A binder for this site has to satisfy several kinds of chemistry at once. The target, biotin carboxyl carrier protein of acetyl-CoA carboxylase from a Candidatus Bathyarchaeota archaeon, presents strands and loops in which greasy side chains, acidic side chains and polar backbone lie close together. Covering the greasy groups releases water, but burying a polar group is costly unless it finds a partner.

Our binder is a nanobody, changed stepwise, with each variant compared against the running best. All structures and changes in binding here are predictions, not measurements.

Target sequence: MVYTGVTSPTAAVPARTSRTAIEVVEGAVTAPMTGKIVSVKVKKGDEVKEGQVVCVLEAMKMENEITAPRSGRIKEIRVSEGTAVNEGEILLVIG

Starting nanobody: QVQLQESGGGLVQPGGSLRLSCAASGTIISRHNLGWYRQAPGKERELVASINSAGRTGYAESVEGRFTISRDNVKNTLYLQMNSLKPEDTAMYYCRDFGTYSWGQGTQVTVSS

Structure prediction before any mutation:
Amino acid sequence: MVYTGVTSPTAAVPARTSRTAIEVVEGAVTAPMTGKIVSVKVKKGDEVKEGQVVCVLEAMKMENEITAPRSGRIKEIRVSEGTAVNEGEILLVIG
Amino acid sequence: QVQLQESGGGLVQPGGSLRLSCAASGTIISRHNLGWYRQAPGKERELVASINSAGRTGYAESVEGRFTISRDNVKNTLYLQMNSLKPEDTAMYYCRDFGTYSWGQGTQVTVSS
């Protein structure tokens, strides 16, 4: 009859919604790709709004405007014009 | 809550085409930087295509000319058109919304000769 037992054929669950795949410093704005910082539009202490452009990253043969993911005050800036960054590297922190 | 759901993967022969979709809910993606990543077994996840808030697009060299990223603001959905597929394109493909730091769950693409 069966191969000696009941089997569920196919519930292979793909990628999880597991939060362990996400490393986030609260308020961090990270580089979406490896590239070079073209400009930094904010300074430590500046108030920013969600969606405001905070810096520009050149990668993939285009300029990428990096925006604030939330409103807040710039707590830390780790890059300047000309800085080479890797994907996932923290660029600045909003507090 | 923000959710991203990929679809459109599957098994395809070399030279074939697939279109991946990433439907977003809980956020409006029209002004977000967005990207498609892929991860092959035993390899690091890599960004293959991106679209910025202004709608400009960029591609990894390995897929340029073959893949096209696009966004449909009415359906709140990100797409990846993949043409001229090669066995080395085999991977789990993920969409990412950089505006919300969200990932999708992934859709498998298998290109087998």

Numbering runs sequentially along each chain and follows no antibody scheme. Changes are always in the binder, whose three variable loops are CDR1, CDR2 and CDR3.

## Variant 1: position 101

We begin with serine in place of Tyr101, a CDR3 residue that hydrogen-bonds to the backbone of target Thr30. The predicted binding outlook is negative. The variant has no reliable pose, so its contacts cannot be read. Serine keeps a hydroxyl but probably lacks the reach and surface of the aromatic side chain.

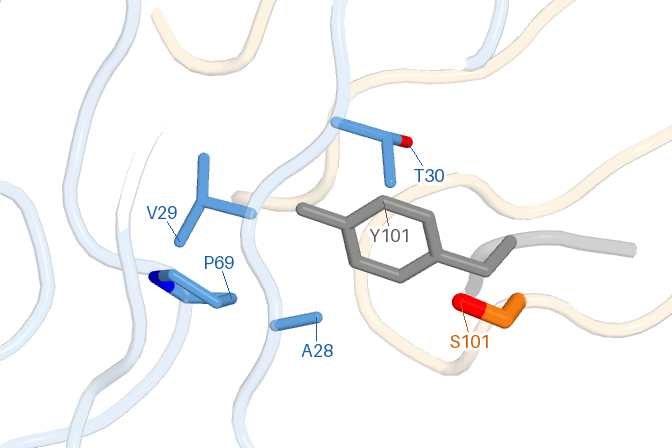
Serine in place of Tyr101 near target Val29 and Thr30, with old side chains gray, new ones orange and target residues blue. Dashes in these pictures mark polar contacts in a single prediction; the discussion ignores those that don't recur across predictions.

## Variant 2: positions 52 and 101

Next come glycine in place of Asn52 and asparagine in place of Tyr101. Asn52, in CDR2, hydrogen-bonds to the backbone of target Glu63, as Tyr101 does at target Thr30. With both introduced, predicted affinity falls. No convincing pose emerges. Two backbone anchors are altered together, and we cannot divide the cost between them.

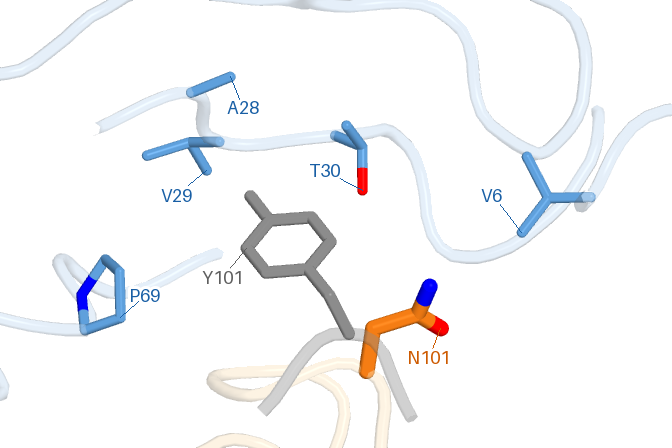
Asparagine in place of Tyr101, with target Ala28, Val29 and Thr30.

## Variant 3: positions 99 and 101

This variant has tyrosine in place of Gly99, which has no lasting target contact, and serine in place of Tyr101, the partner of target Thr30. We would expect it to bind more weakly than the running best. Its placement is uncertain. A tyrosine elsewhere in CDR3 apparently cannot make up for the one removed.

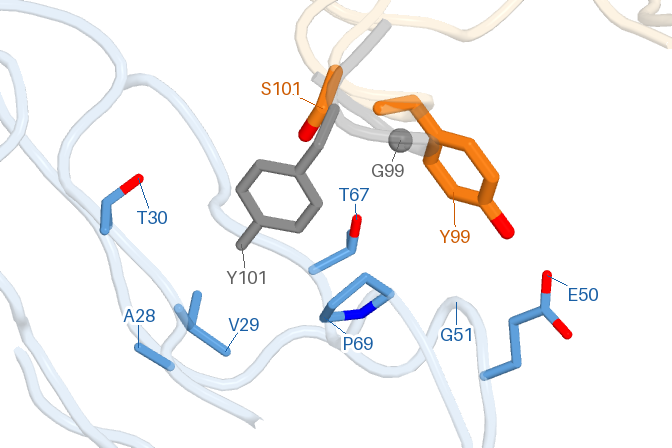
Tyrosine in place of Gly99 and serine in place of Tyr101, near target Thr30, Thr67 and Pro69.

## Variant 4: positions 58 and 101

Serine in place of Gly58, a CDR2 residue grazing target Met60 and Met62, accompanies serine in place of Tyr101, the contact to target Thr30. The variant is predicted to engage the target less strongly. Again the pose is unresolved. Ser101 alone has this effect, so we learn little about position 58.

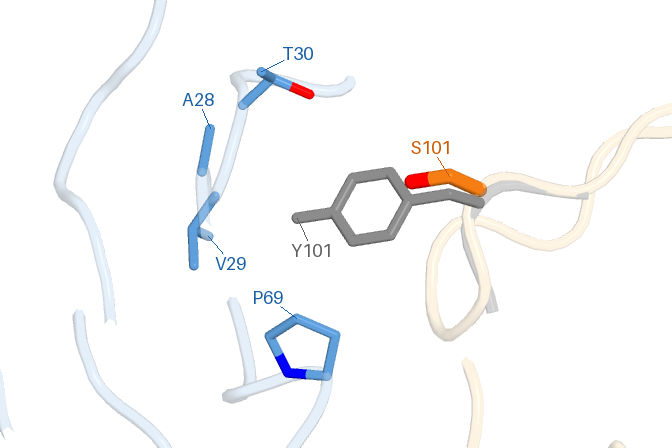
Serine in place of Tyr101, with the variant laid onto the earlier pose near target Thr30 and Pro69.

## Variant 5: positions 53 and 56

In CDR2, we take asparagine in place of Ser53 and lysine in place of Arg56. The old residues brush target Glu65 and Met62, respectively. The model leaves the interface about as strong as before, and the starting design remains the running best. In a shifted pose, Lys56 packs against Met62 while Asn53 only skims Glu65. Both changes preserve charge, which may explain their small net effect.

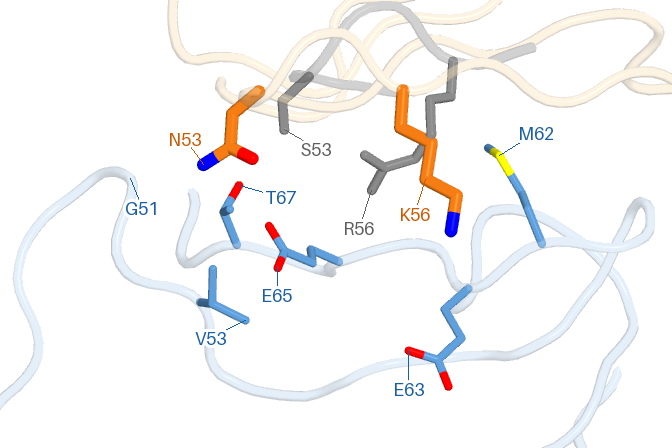
Asparagine in place of Ser53 and lysine in place of Arg56, with target Met62, Glu63 and Glu65.

## Variant 6: positions 56 and 101

Now consider glycine in place of Arg56, which lightly contacts target Met62, and phenylalanine in place of Tyr101, bonded to target Thr30. The computed consequence is weakened binding. No dependable pose is found. Phenylalanine keeps the ring without the hydroxyl, suggesting that both matter, although Gly56 could also be responsible.

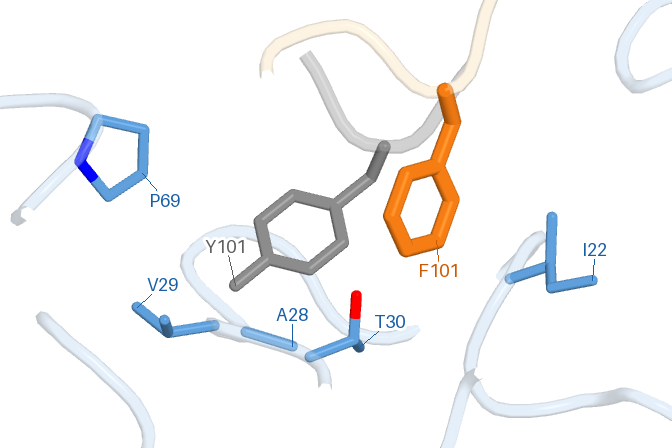
Phenylalanine in place of Tyr101, beside target Val29, Thr30 and Pro69.

## Variant 7: positions 30 and 53

Here we have glutamate in place of Ser30, a CDR1 residue with no steady target contact, and arginine in place of Ser53, which grazes target Glu65. The predicted outlook is positive, and this becomes the running best. The pose shifts, and Arg53 packs against Glu65 and forms a salt bridge with it. Glu30 still finds no partner. The long, positive arginine is the likelier contributor, though the changes are not tested separately.

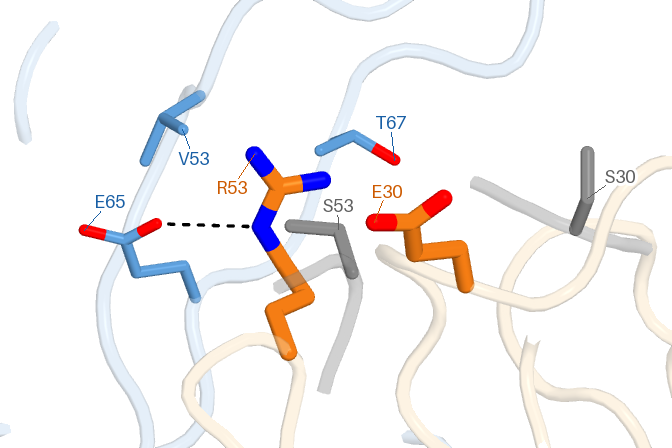
Glutamate in place of Ser30 and arginine in place of Ser53, with target Val53, Glu65 and Thr67.

## Variant 8: position 51

With Glu30 and Arg53 carried forward, we try valine in place of Ile51, a CDR2 residue in slight contact with target Met62. Predicted affinity holds roughly steady, and the change is not kept. The pose moves, but valine meets Met62 just as lightly. The missing carbon probably contributes little to the interface.

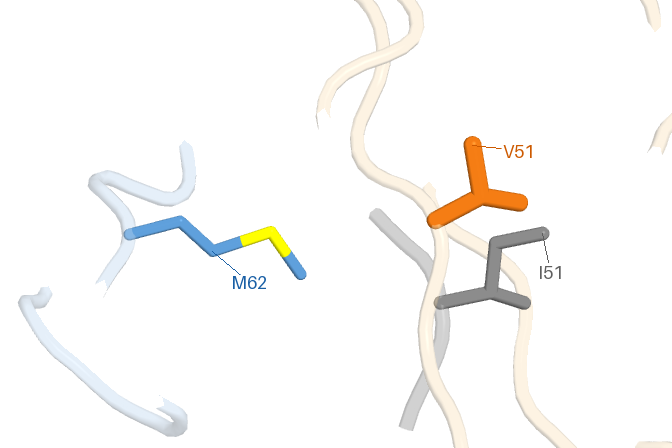
Valine in place of Ile51, near target Met62.

## Variant 9: positions 33 and 50

This variant has serine in place of Asn33 and glycine in place of Ser50. Asn33, in CDR1, hydrogen-bonds to the backbone of target Glu65, while Ser50, in CDR2, skims target Met33, Met60, Met62 and Asn64. We would expect much tighter binding, and the variant becomes the running best.

The pose shifts. Ser33 packs against and hydrogen-bonds to target Asn64, and Gly50 grazes only Met60 and Met62. In CDR3, Arg96 gains a hydrogen bond to the backbone of target Pro32, and Tyr101 packs on that proline. In the framework, Tyr37 loses its bond to Pro32 and its packing on target Glu87, and Leu47 leaves target Met33. The smaller side chains may let the binder settle differently, but credit belongs to the pair.

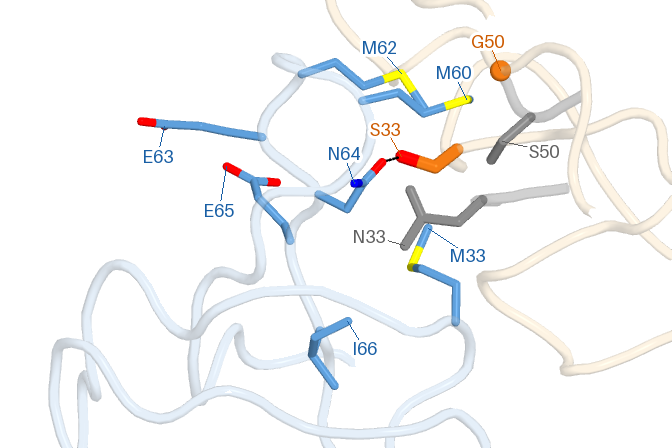
Serine in place of Asn33 and glycine in place of Ser50, with target Met60, Met62, Asn64 and Glu65.

## Variant 10: position 59

Keeping Ser33 and Gly50, we examine isoleucine in place of Tyr59, which lies in CDR2 at the fringe of target Met60. The variant is predicted to engage the target about as strongly as the running best, which stands. Isoleucine makes the same marginal contact, so the aromatic ring seems dispensable here.

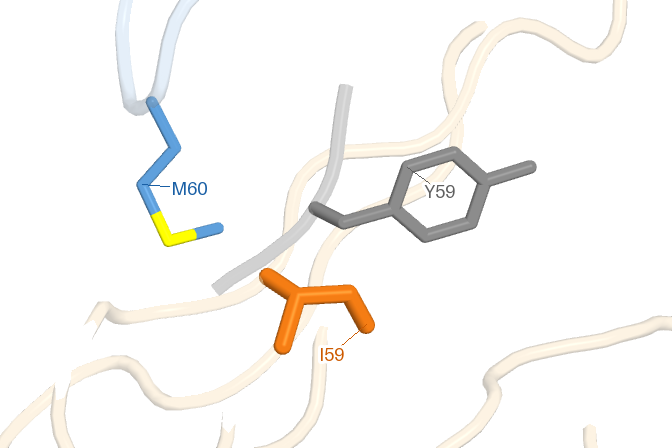
Isoleucine in place of Tyr59, near target Met60.

## Variant 11: positions 34 and 53

Next are methionine in place of Leu34, a CDR1 residue without a steady target contact, and tyrosine in place of Arg53, the salt-bridge partner of target Glu65. The model has the interface weakening greatly. Tyr53 packs on Glu65 but offers no positive charge, and Met34 stays off the target. The lost ion pair is the likeliest cause, though an effect of Met34 within the binder remains possible.

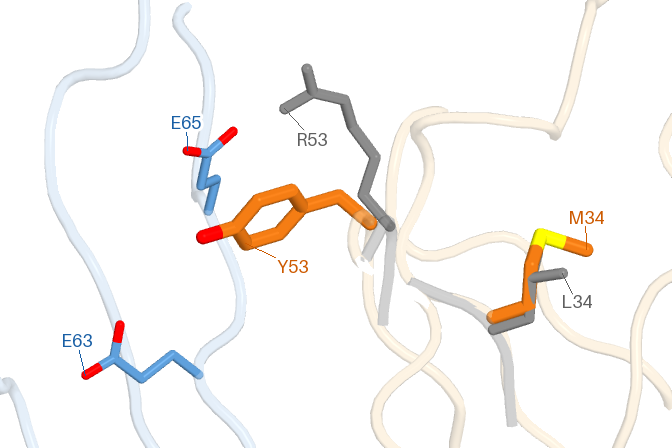
Methionine in place of Leu34 and tyrosine in place of Arg53, with target Glu63 and Glu65.

## Variant 12: positions 50 and 98

Serine in place of Gly50, which grazes target Met60 and Met62, comes with leucine in place of Phe98, a CDR3 residue packed on target Pro32 and Met33. The computed consequence is severely weakened binding.

Leu98 reaches only Pro32, and Ser50 additionally brushes target Asn64. As the pose shifts, Ser33 loses Asn64 and Arg96 loses its bond to Pro32. Binder Tyr37 and Leu47 regain their earlier contacts with Pro32 and Met33, and binder Arg45 pairs with target Glu87, without making good the loss. Crowding at 50, reduced nonpolar cover at 98, or both could be responsible.

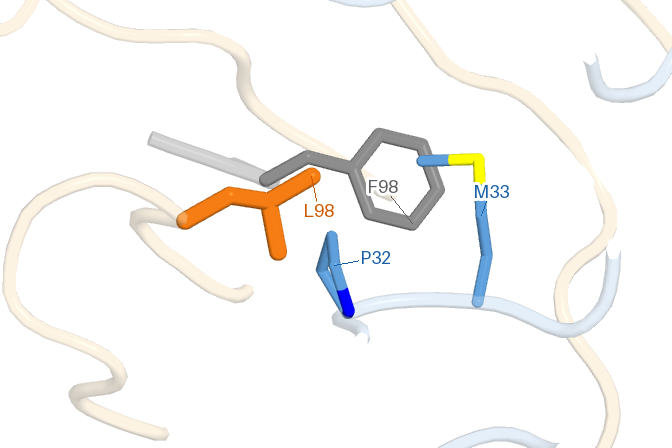
Leucine in place of Phe98, against target Pro32 and Met33.

## Variant 13: positions 56 and 98

We now take lysine in place of Arg56, which skims target Lys61 and Met62, and tyrosine in place of Phe98, on target Pro32 and Met33. The predicted outlook is strongly negative. Both new residues keep these contacts, but the pose shifts and Arg96 loses its bond to the Pro32 backbone. Since Lys56 is tolerated in variant 5, on a different background, suspicion falls on the added hydroxyl, which may fit poorly against this nonpolar patch.

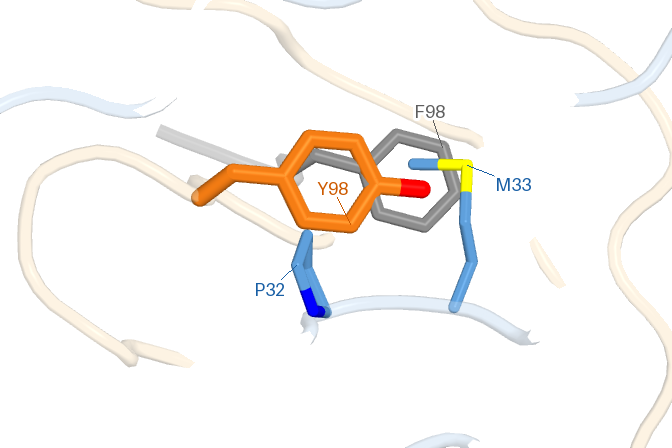
Tyrosine in place of Phe98, against target Pro32 and Met33.

## Variant 14: positions 51 and 53

This pair is tryptophan in place of Ile51, lightly touching target Met62, and histidine in place of Arg53, paired with target Glu65. With these introduced, predicted affinity falls sharply.

His53 packs on Glu65 without a salt bridge, and Trp51 only grazes Met62. Ser33 loses target Asn64, and Tyr101 loses its bond to target Thr30, while Tyr37, Leu47 and Arg96 gain contacts around target Pro32 and Met33. Histidine, shorter and mostly uncharged, is probably a poor substitute for arginine, though the bulky tryptophan may also disturb CDR2.

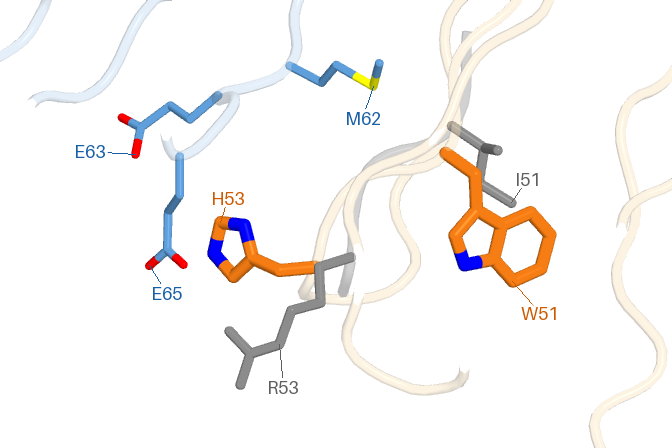
Tryptophan in place of Ile51 and histidine in place of Arg53, with target Met62, Glu63 and Glu65.

## Variant 15: position 33

Consider aspartate in place of Ser33, which packs against and hydrogen-bonds to target Asn64. We would expect weaker binding than the running best. Asp33 keeps the packing but trades that bond for one to the backbone of target Glu65, as the original asparagine had. A negative charge near the target's glutamates, or simply a larger side chain, may be the drawback.

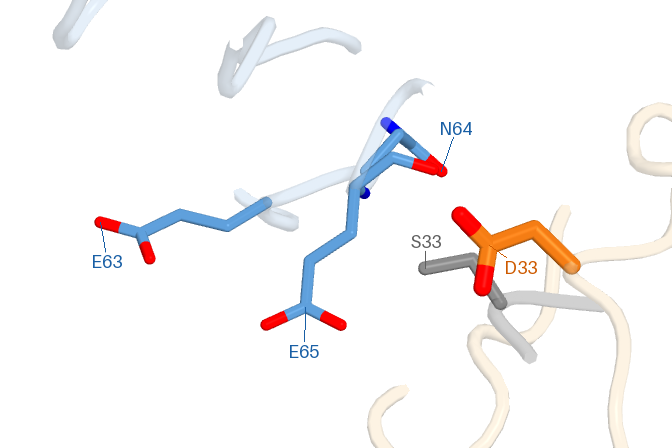
Aspartate in place of Ser33, with target Glu63, Asn64 and Glu65.

## Variant 16: position 58

Here the change is tyrosine in place of Gly58, which just reaches target Met60 and Met62. The variant is predicted to engage the target far less strongly. The ring packs on Met60, but the pose shifts. There may be too little room for it, so that the new contact comes at the expense of the overall fit.

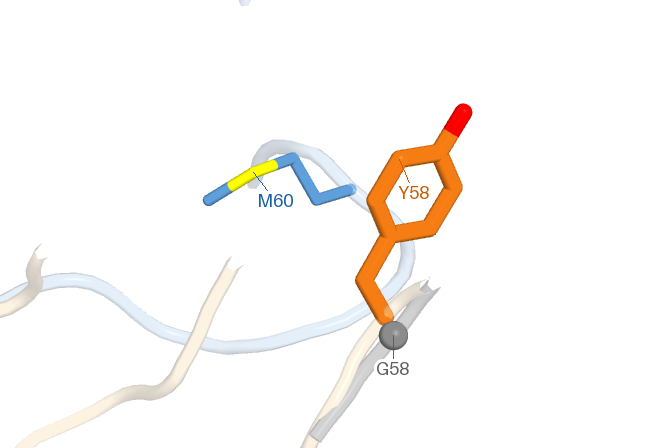
Tyrosine in place of Gly58 near target Met60, with the old binder laid onto the new pose.

## Variant 17: position 99

We turn to threonine in place of Gly99, which has no regular target contact. The model has the interface strengthening, and this becomes the running best. Thr99 only brushes target Thr67, and Ser33 loses its packing on target Asn64 while keeping the hydrogen bond. These contacts do not explain the gain. Threonine may restrict the flexibility of CDR3 and so lower the cost of ordering it.

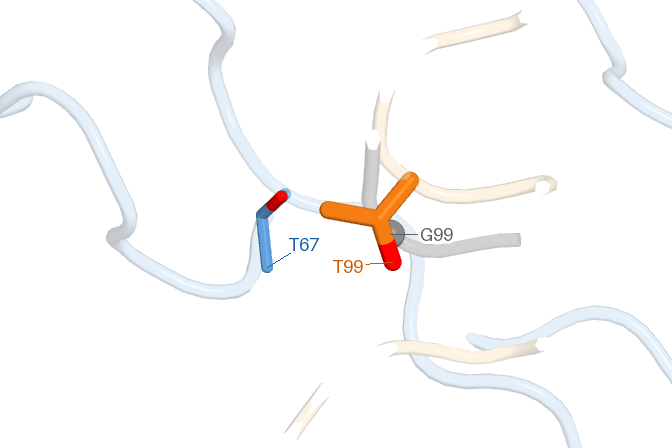
Threonine in place of Gly99, near target Thr67.

## Variant 18: positions 53 and 96

With Thr99 retained, we take glutamate in place of Arg53 and asparagine in place of Arg96. Arg53 pairs with target Glu65, while Arg96 pairs with target Glu87 and bonds to the backbone of target Pro32. The computed consequence is greatly weakened binding.

Glu53 sits against the like-charged Glu65, and Asn96 has no stable contact. Tyr101 leaves target Thr30 and Pro32 for the backbone of target Thr67, while Tyr37 and Leu47 recover their early contacts. Losing both salt bridges and adding repulsion plausibly explains the result, though the individual costs are unknown.

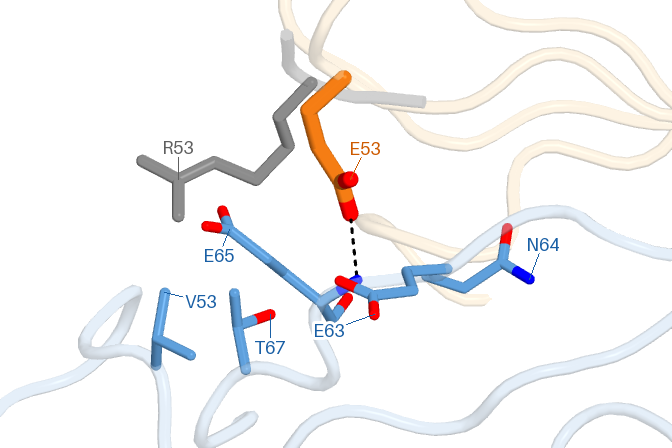
Glutamate in place of Arg53, with target Glu63, Asn64 and Glu65.

## What the target wants

The overall best is variant 17, carrying Glu30, Ser33, Gly50, Arg53 and Thr99. It is predicted to bind far better than the starting design, with a confidently modelled interface.

Final nanobody: QVQLQESGGGLVQPGGSLRLSCAASGTIIERHSLGWYRQAPGKERELVAGINRAGRTGYAESVEGRFTISRDNVKNTLYLQMNSLKPEDTAMYYCRDFTTYSWGQGTQVTVSS

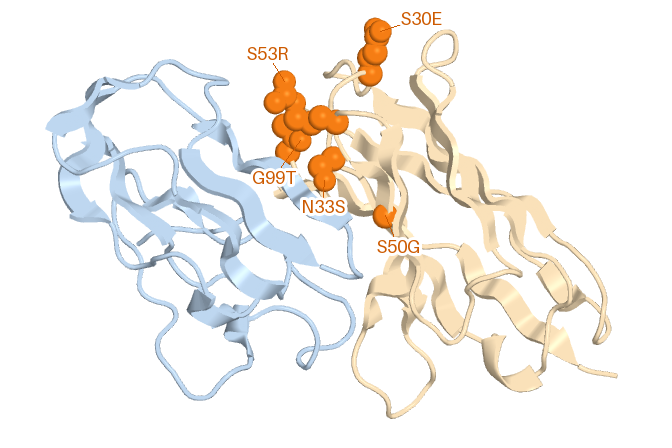
The whole final complex, with the target pale blue, the binder pale orange and the side chains that differ from the start as orange spheres.

The predictions favor arginines at binder positions 53 and 96, facing target Glu65 and Glu87, with Arg96 also bonding to the backbone of target Pro32. They favor phenylalanine at 98 over target Pro32 and Met33, and tyrosine at 101, bonded to the backbone of target Thr30 and packed against Thr30 and Pro32. Binder Asn52 bonds to the backbone of target Glu63 and packs on target Met62, while binder Leu47 covers target Met60. Many of these preferences rest on paired changes, and Leu47 is untested.

Elsewhere in the binder, the predictions favor small residues: serine at 33 for target Asn64, glycine at 50 and 58, and threonine rather than glycine at 99. Positions 51 and 59 accept valine and isoleucine, respectively. They argue against replacing Tyr101 or Phe98, even with close relatives, against removing the positive charge opposite target Glu65 or bringing acids near it, and against forcing a large ring in beside target Met60.